The target is an archaeal addiction module toxin, RelE: MYNLDIKPEADKIFSKLSKKNKKQLAIIYKKIEEIRNNPEHDYKFLRTPLQSFKRVHIDKHFVLIFKIDHENEIVDIYYFDHHDKVYEWQPKE

The starting binder is a nanobody: QLQLVESGGGLVQAGGSMRLSCAASRNLGSLNVGWHRQAPGKQRELVAKIEDDRTDYADSVKGRFTISRDNTKNTVYLQMNSLKVEDTAVYYCAAKYGLVPQEYWGQGTQVTVSS

Backbone model:
């Protein structure tokens, strides 16, 4: 099981969800646990220019964006948004 | 990663008060936070926890200790009143992201209550 690091931008999003949509946040955390337990799974990558990031769907229309650091055994969670808005995201890290 | 840093410990006379702080490197809104303590030769025990707006306390501290948080400062507090010698321990802050089982721990702060 890999360790978890929720990056600052994702952390801000999840903090807002804890008040506005607790059910969606619970689904996100369940998926994060699945990823931490299956870090070797062949997760799909985003397209250019975000091709270094992996993604999974949350509900039908949302995307959780992450990286897996196999050397340090860490799942890094970067972003969460509606799939129509993901390529408007400008990662800072 | 999420980092927790405790502060505010020290020496206090029995009957006195002390406030501990736990500064988090991430927003508190998605965290369940607790204070634990470990006295010499004893196992670490939960003292107080805050999950959303719900608080819970060990029986040994009810009415004397209050856990609270300030989301604007990403800090959780433990206000300790009517301190007793048996409250002497290293106090640890611990946090979890919701139901994700991974726990994050601070390094602890010593509280010593003298008679």
């Amino acid at each position: 099981m890999y360790n978890l690091d929720i990056k600052p931008e994702a952390d801000k999003i999840f903090s807002k969800l804890s008040k506005k949509n607790k059910k969606q946040l619970a689904i996100i955390y369940k998926k994060i646990e699945e990823i931490r337990n299956n870090p070797e799974h062949d997760y799909k990558f985003l397209r250019t220019p975000l091709q270094s990031f992996k993604r999974v769907h949350i509900d039908k229309h949302f995307v959780l964006i992450f990286k897996i650091d196999h050397e340090n055994e860490i799942v890094d969670i970067y972003y969460f948004d509606h799939h129509d808005k993901v390529y408007e995201w400008q990662p800072k890290e | 990663q999420l980092q927790l840093v405790e502060s505010g410990g020290g020496l206090v006379q029995a009957g006195g008060s002390m406030r501990l702080s736990c500064a988090a490197s991430r927003n508190l809104g998605s965290l369940n936070v607790g204070w634990h303590r470990q006295a010499p030769g004893k196992q670490r025990e939960l003292v107080a926890k805050i999950e959303d707006d719900r608080t819970d306390y060990a029986d040994s501290v009810k009415g004397r200790f209050t856990i609270s948080r300030d989301n604007t400062k990403n800090t959780v507090y433990l206000q300790m009143n009517s301190l007793k010698v048996e409250d002497t321990a290293v106090y640890y802050c611990a946090a979890k992201y919701g139901l994700v089982p991974q726990e994050y721990w601070g390094q602890g702060t010593q509280v010593t209550v003298s008679s």

The site spans two target helices, one carrying D11, F14, S15 and K19 and the other Y29, E33 and R36, plus the strand from N3 to I6. The binder's CDR1 loop lies along the first helix, CDR3 meets the second, and both reach the strand. Each chain is numbered sequentially, without an antibody scheme. All structures and outcomes here are computed rather than measured, so real binding may differ. Each candidate is compared with the parent sequence, the best design so far.

Q: Does G98->V in CDR3 favour binding or disfavour it?

A: It is predicted to disfavour it. Glycine only grazes target Y29, and with valine the binder cannot be placed reliably. The loop may need glycine's small size or backbone freedom.

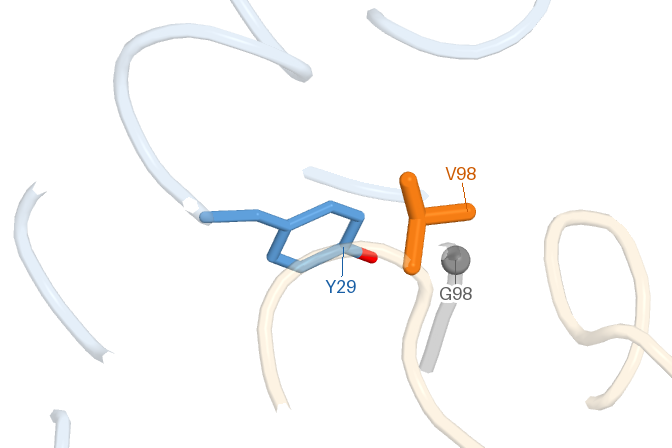
G98->V overlaid on the parent pose near target Y29, with the old side chain gray, the new one orange and target residues blue. Only one of the repeated predictions is pictured each time, with dashes for its possible hydrogen bonds; a bond that most other predictions lack is treated as absent in the text.

Q: Does R26->I in CDR1 make the association less stable?

A: Yes, far less stable, as modelled. Arginine forms a salt bridge with target D5, hydrogen-bonds to the I6 backbone and rests against P8 and D11. Isoleucine can make neither polar link, which probably explains why no dependable complex emerges.

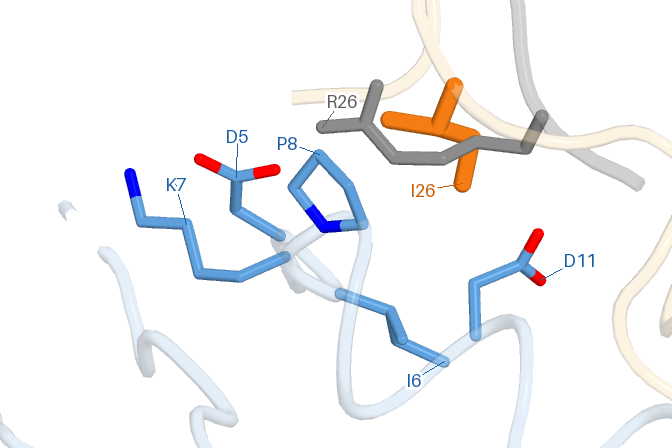
R26->I beside target D5, I6, P8 and D11.

Q: Does the S30->E candidate bind less well than the parent sequence?

A: Yes, it is expected to bind far less well. This CDR1 serine sits against target F14, its backbone bonded to target Y29. Glutamate leaves the docking uncertain, perhaps because it is too long and charged for these aromatic surroundings.

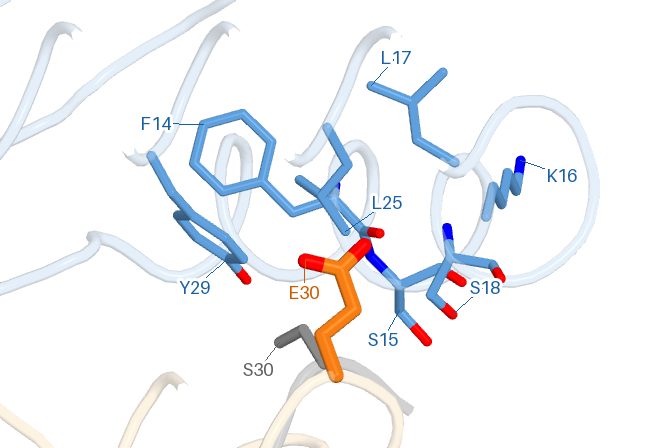
S30->E overlaid on the parent pose near target F14, S15 and Y29.

Q: Which direction does affinity move with S30->N?

A: Predicted affinity moves upward, and this becomes the parent sequence. Asparagine keeps the contact with target F14, leans on S15, and hydrogen-bonds to the D11 side chain and the backbones of D11 and S15. These gains seem to outweigh a lost backbone bond from binder G29 to target S18.

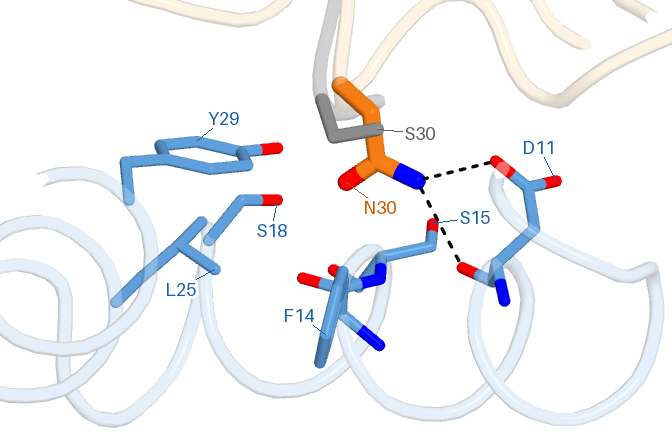
S30->N among target D11, F14, S15 and Y29.

Q: Is binding favoured or disfavoured by G29->Y in CDR1?

A: Disfavoured, in the prediction. Glycine just brushes target S18, whereas tyrosine lies against S15 and K19 and bonds to S18 through its backbone. The added contacts do not explain the decline.

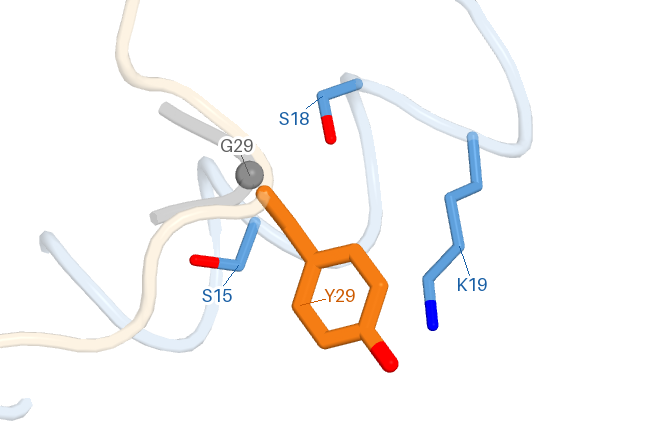
G29->Y beside target S15, S18 and K19.

Q: Does V100->H in CDR3 destabilise the association?

A: Yes, computed stability falls sharply. Valine rests on the ring of target Y29, while the histidine candidate finds no settled position. A larger, more polar side chain probably suits this hydrophobic contact poorly.

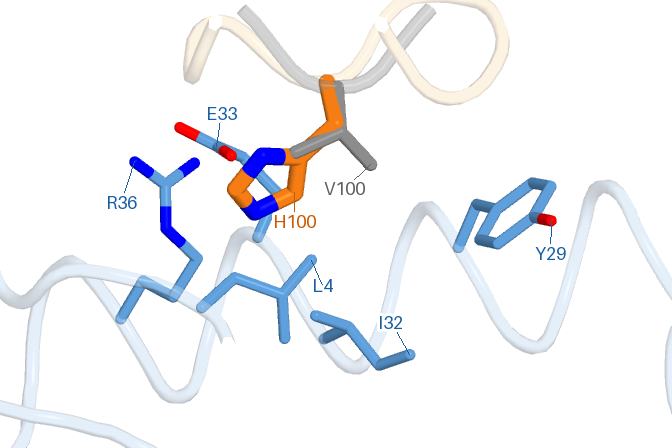
V100->H overlaid on the parent pose near target Y29, E33 and R36.

Q: With Y97->L in CDR3, does the nanobody bind less well?

A: Yes, far less well by prediction. Tyrosine touches both target I6 and Y29, spanning strand and helix, and leucine yields no trustworthy arrangement. Hydrophobicity alone apparently cannot replace the ring's reach and shape.

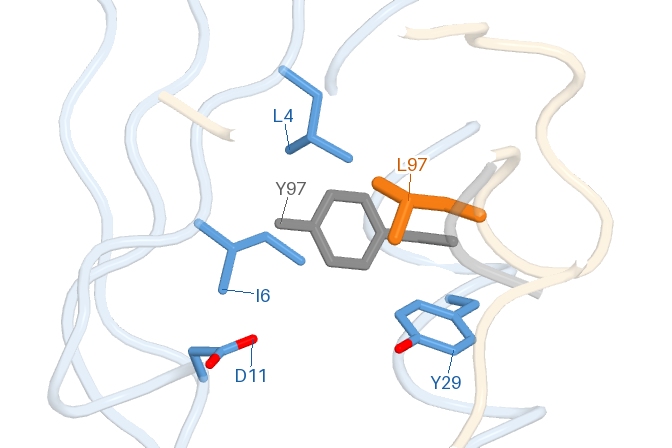
Y97->L overlaid on the parent pose near target I6 and Y29.

Q: Which way does affinity move with P101->S in CDR3?

A: Steeply upward, as computed, and the swap is kept. Proline merely rests against target E33. Serine brings a backbone NH and a hydroxyl, and hydrogen-bonds to E33 through both backbone and side chain, as well as to target R36. That likely suits this charged patch better.

CDR1 shifts too. Binder G29 regains its bond to target S18, and binder N30 trades its bonds to target D11 and S15 for bonds to Y29.

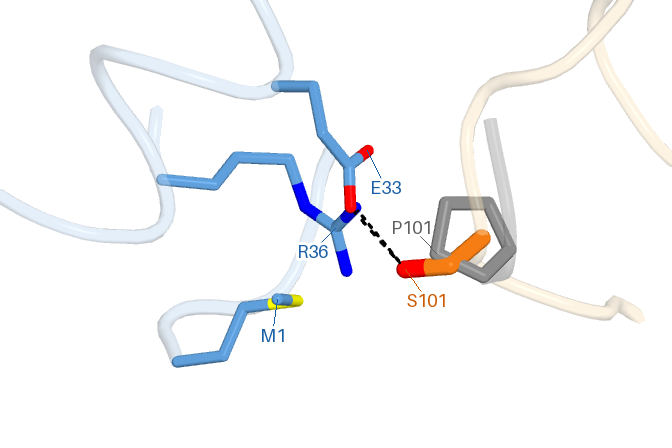
P101->S beside target E33 and R36.

Q: On this new parent sequence, does R26->I favour binding or disfavour it?

A: It strongly disfavours predicted binding again. Without arginine's links to target D5 and I6, the binder has no reliable placement. The added CDR3 bonds apparently cannot compensate.

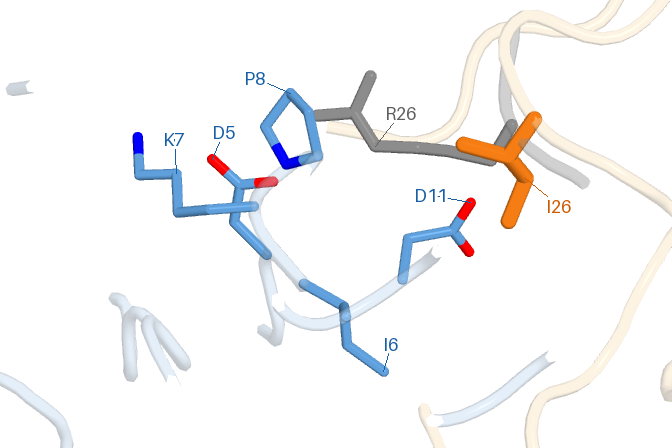
R26->I overlaid on the parent pose near target D5, I6, P8 and D11.

Q: Do D52->N in CDR2 and Y97->N together make the association less stable?

A: Yes, the modelled association is much less stable, and its geometry is unresolved. One swap removes the charge that pairs with target K22, and the other the ring against target I6 and Y29. The earlier leucine result makes the ring a likely factor, but the cost of D52->N alone is unknown.

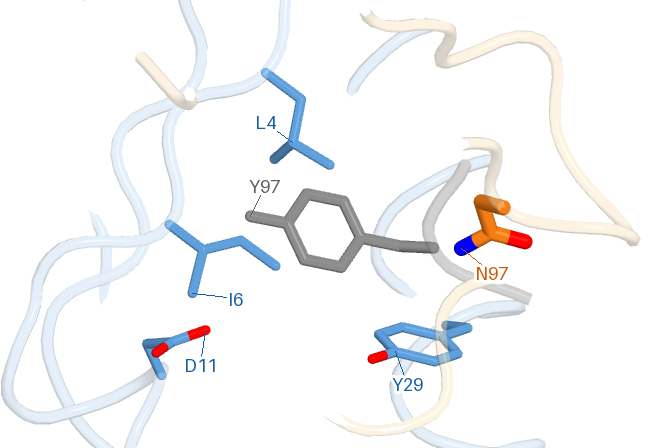
Y97->N overlaid on the parent pose near target I6 and Y29.

Q: Does the candidate with S101->N and Q102->Y in CDR3 bind less well?

A: Yes, predicted binding is far weaker. In the parent sequence, serine bonds to target E33 and R36, and glutamine also bonds to R36. The bulkier pair gives no convincing complex and may crowd that network, though neither swap can be singled out.

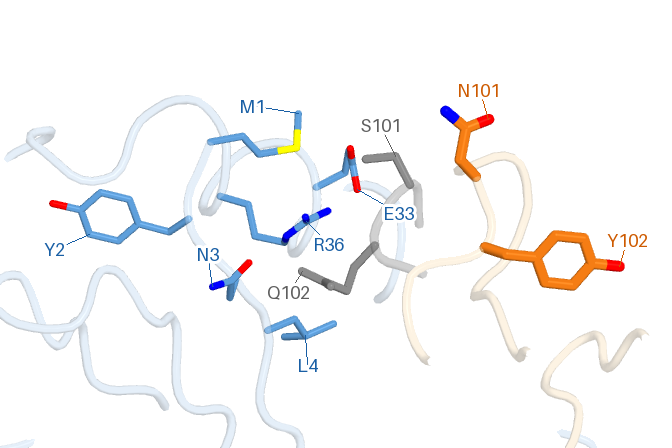
S101->N and Q102->Y overlaid on the parent pose near target N3, E33 and R36.

Q: Where does affinity go with S101->D?

A: Downward, in the prediction. Aspartate keeps the backbone bond to target E33 but loses serine's side-chain bonds to E33 and R36, while binder V100 shifts its contact from R36 to E33. Repulsion from the acidic E33 may offset any attraction to R36.

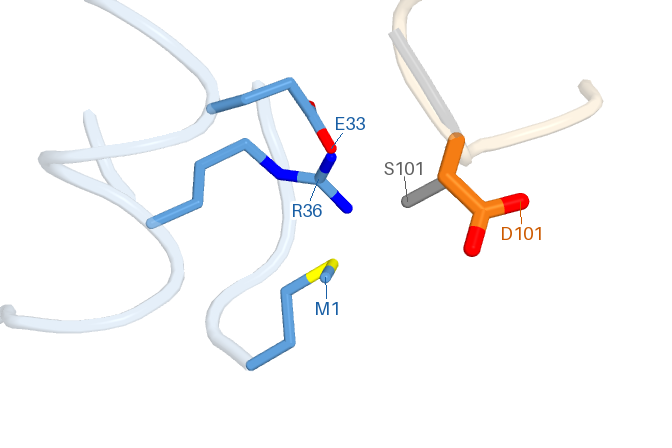
S101->D beside target E33 and R36.

Q: Do S101->Y and Y104->R in CDR3 favour binding or disfavour it?

A: They are predicted to disfavour it heavily, leaving no clear binding mode. They replace both the serine bonded to target E33 and R36 and the tyrosine bonded to the target L4 backbone. Either loss could be responsible.

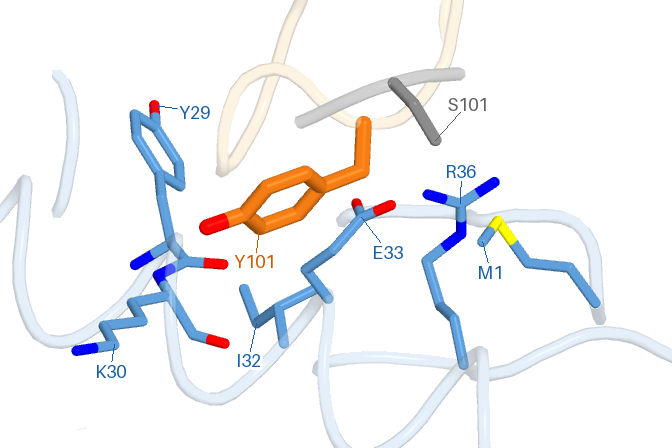
S101->Y overlaid on the parent pose near target Y29, E33 and R36.

Q: Is the association less stable with L99->D and Q102->L in CDR3?

A: Yes, far less, as computed, and the binder's position becomes uncertain. Binder L99 has no steady target contact, though a charge there might disturb the loop. Leucine at 102 cannot reproduce glutamine's hydrogen bond to target R36. The two effects cannot be separated.

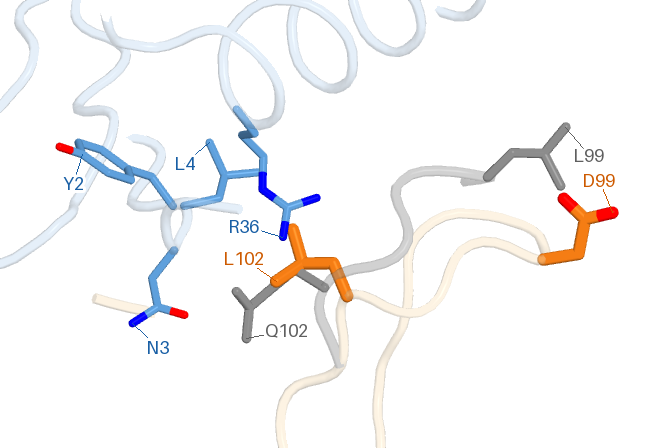
L99->D and Q102->L overlaid on the parent pose near target N3, L4 and R36.

Q: Does the candidate carrying S101->I and Q102->P bind less well than the parent sequence?

A: Yes, it is expected to bind much less well, with no dependable fit. Neither new side chain can hydrogen-bond to target E33 or R36, and proline may also distort the loop. Each swap's share is unknown.

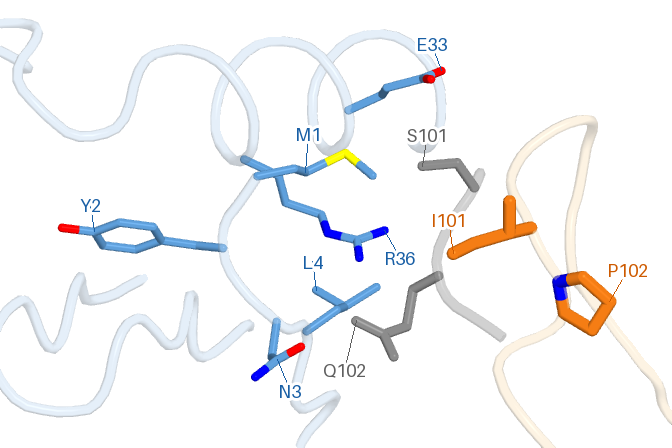
S101->I and Q102->P near target N3, E33 and R36.

Q: Which direction does affinity move with G29->D and N30->T in CDR1?

A: Predicted affinity rises, and both swaps enter the parent sequence. Aspartate gives up glycine's backbone bond to target S18, but touches and hydrogen-bonds to S15 and forms a salt bridge with K19. Threonine stays against target F14 and S15 without asparagine's bonds to Y29. The new charge pair is a plausible contributor, but neither swap is tested alone.

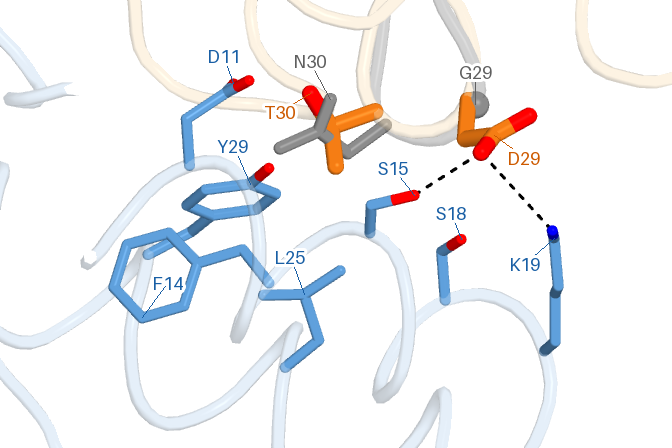
G29->D and N30->T among target F14, S15, S18 and K19.

Q: Do N27->S in CDR1 and S101->D make the association less stable?

A: Yes, modelled stability falls. Serine at 27 keeps the backbone bond to target D11 and gains a bond to S15, but loses asparagine's side-chain bond to D11 and its close fit against both. Aspartate at 101 again forfeits the side-chain bonds to target E33 and R36. Binder T30 loses touch with target S15, and binder V100 exchanges target R36 for L4 and E33. Since S101->D is unfavourable by itself, the effect of N27->S remains unclear.

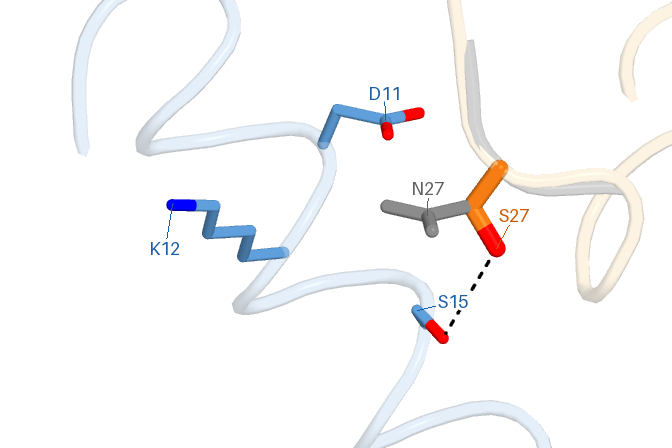
N27->S beside target D11, K12 and S15.

The best design overall carries G29->D, S30->T (by way of asparagine) and P101->S: QLQLVESGGGLVQAGGSMRLSCAASRNLDTLNVGWHRQAPGKQRELVAKIEDDRTDYADSVKGRFTISRDNTKNTVYLQMNSLKVEDTAVYYCAAKYGLVSQEYWGQGTQVTVSS

Its interface is modelled with confidence, and it is predicted to bind far better than the starting nanobody.

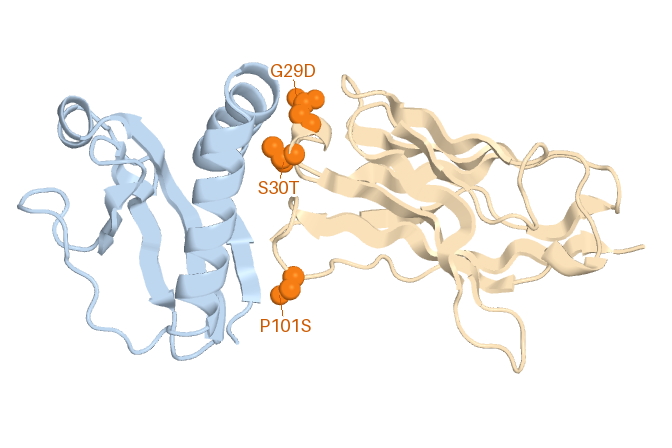
The final complex, with the target pale blue, the binder pale orange and side chains that differ from the start as orange spheres.

The predictions favour a binder that holds the strand and both helices. Single swaps support arginine at 26 for target D5 and I6, tyrosine at 97 and valine at 100 against target Y29, and glycine at 98. At 101 they favour serine, a small, neutral hydrogen-bonding partner for target E33 and R36. Position 30 suits a compact, uncharged polar residue against target F14, best seen as threonine alongside an aspartate at 29 that pairs with target K19.

Binder N27, D52, Q102 and Y104 make polar links to target D11, K22, R36 and L4 respectively, and look worth keeping, though each is changed only in combination. The predictions argue against glutamate at 30, aspartate at 101, tyrosine at 29, added bulk at 98 or 100, and giving up the arginine at 26 or the ring at 97.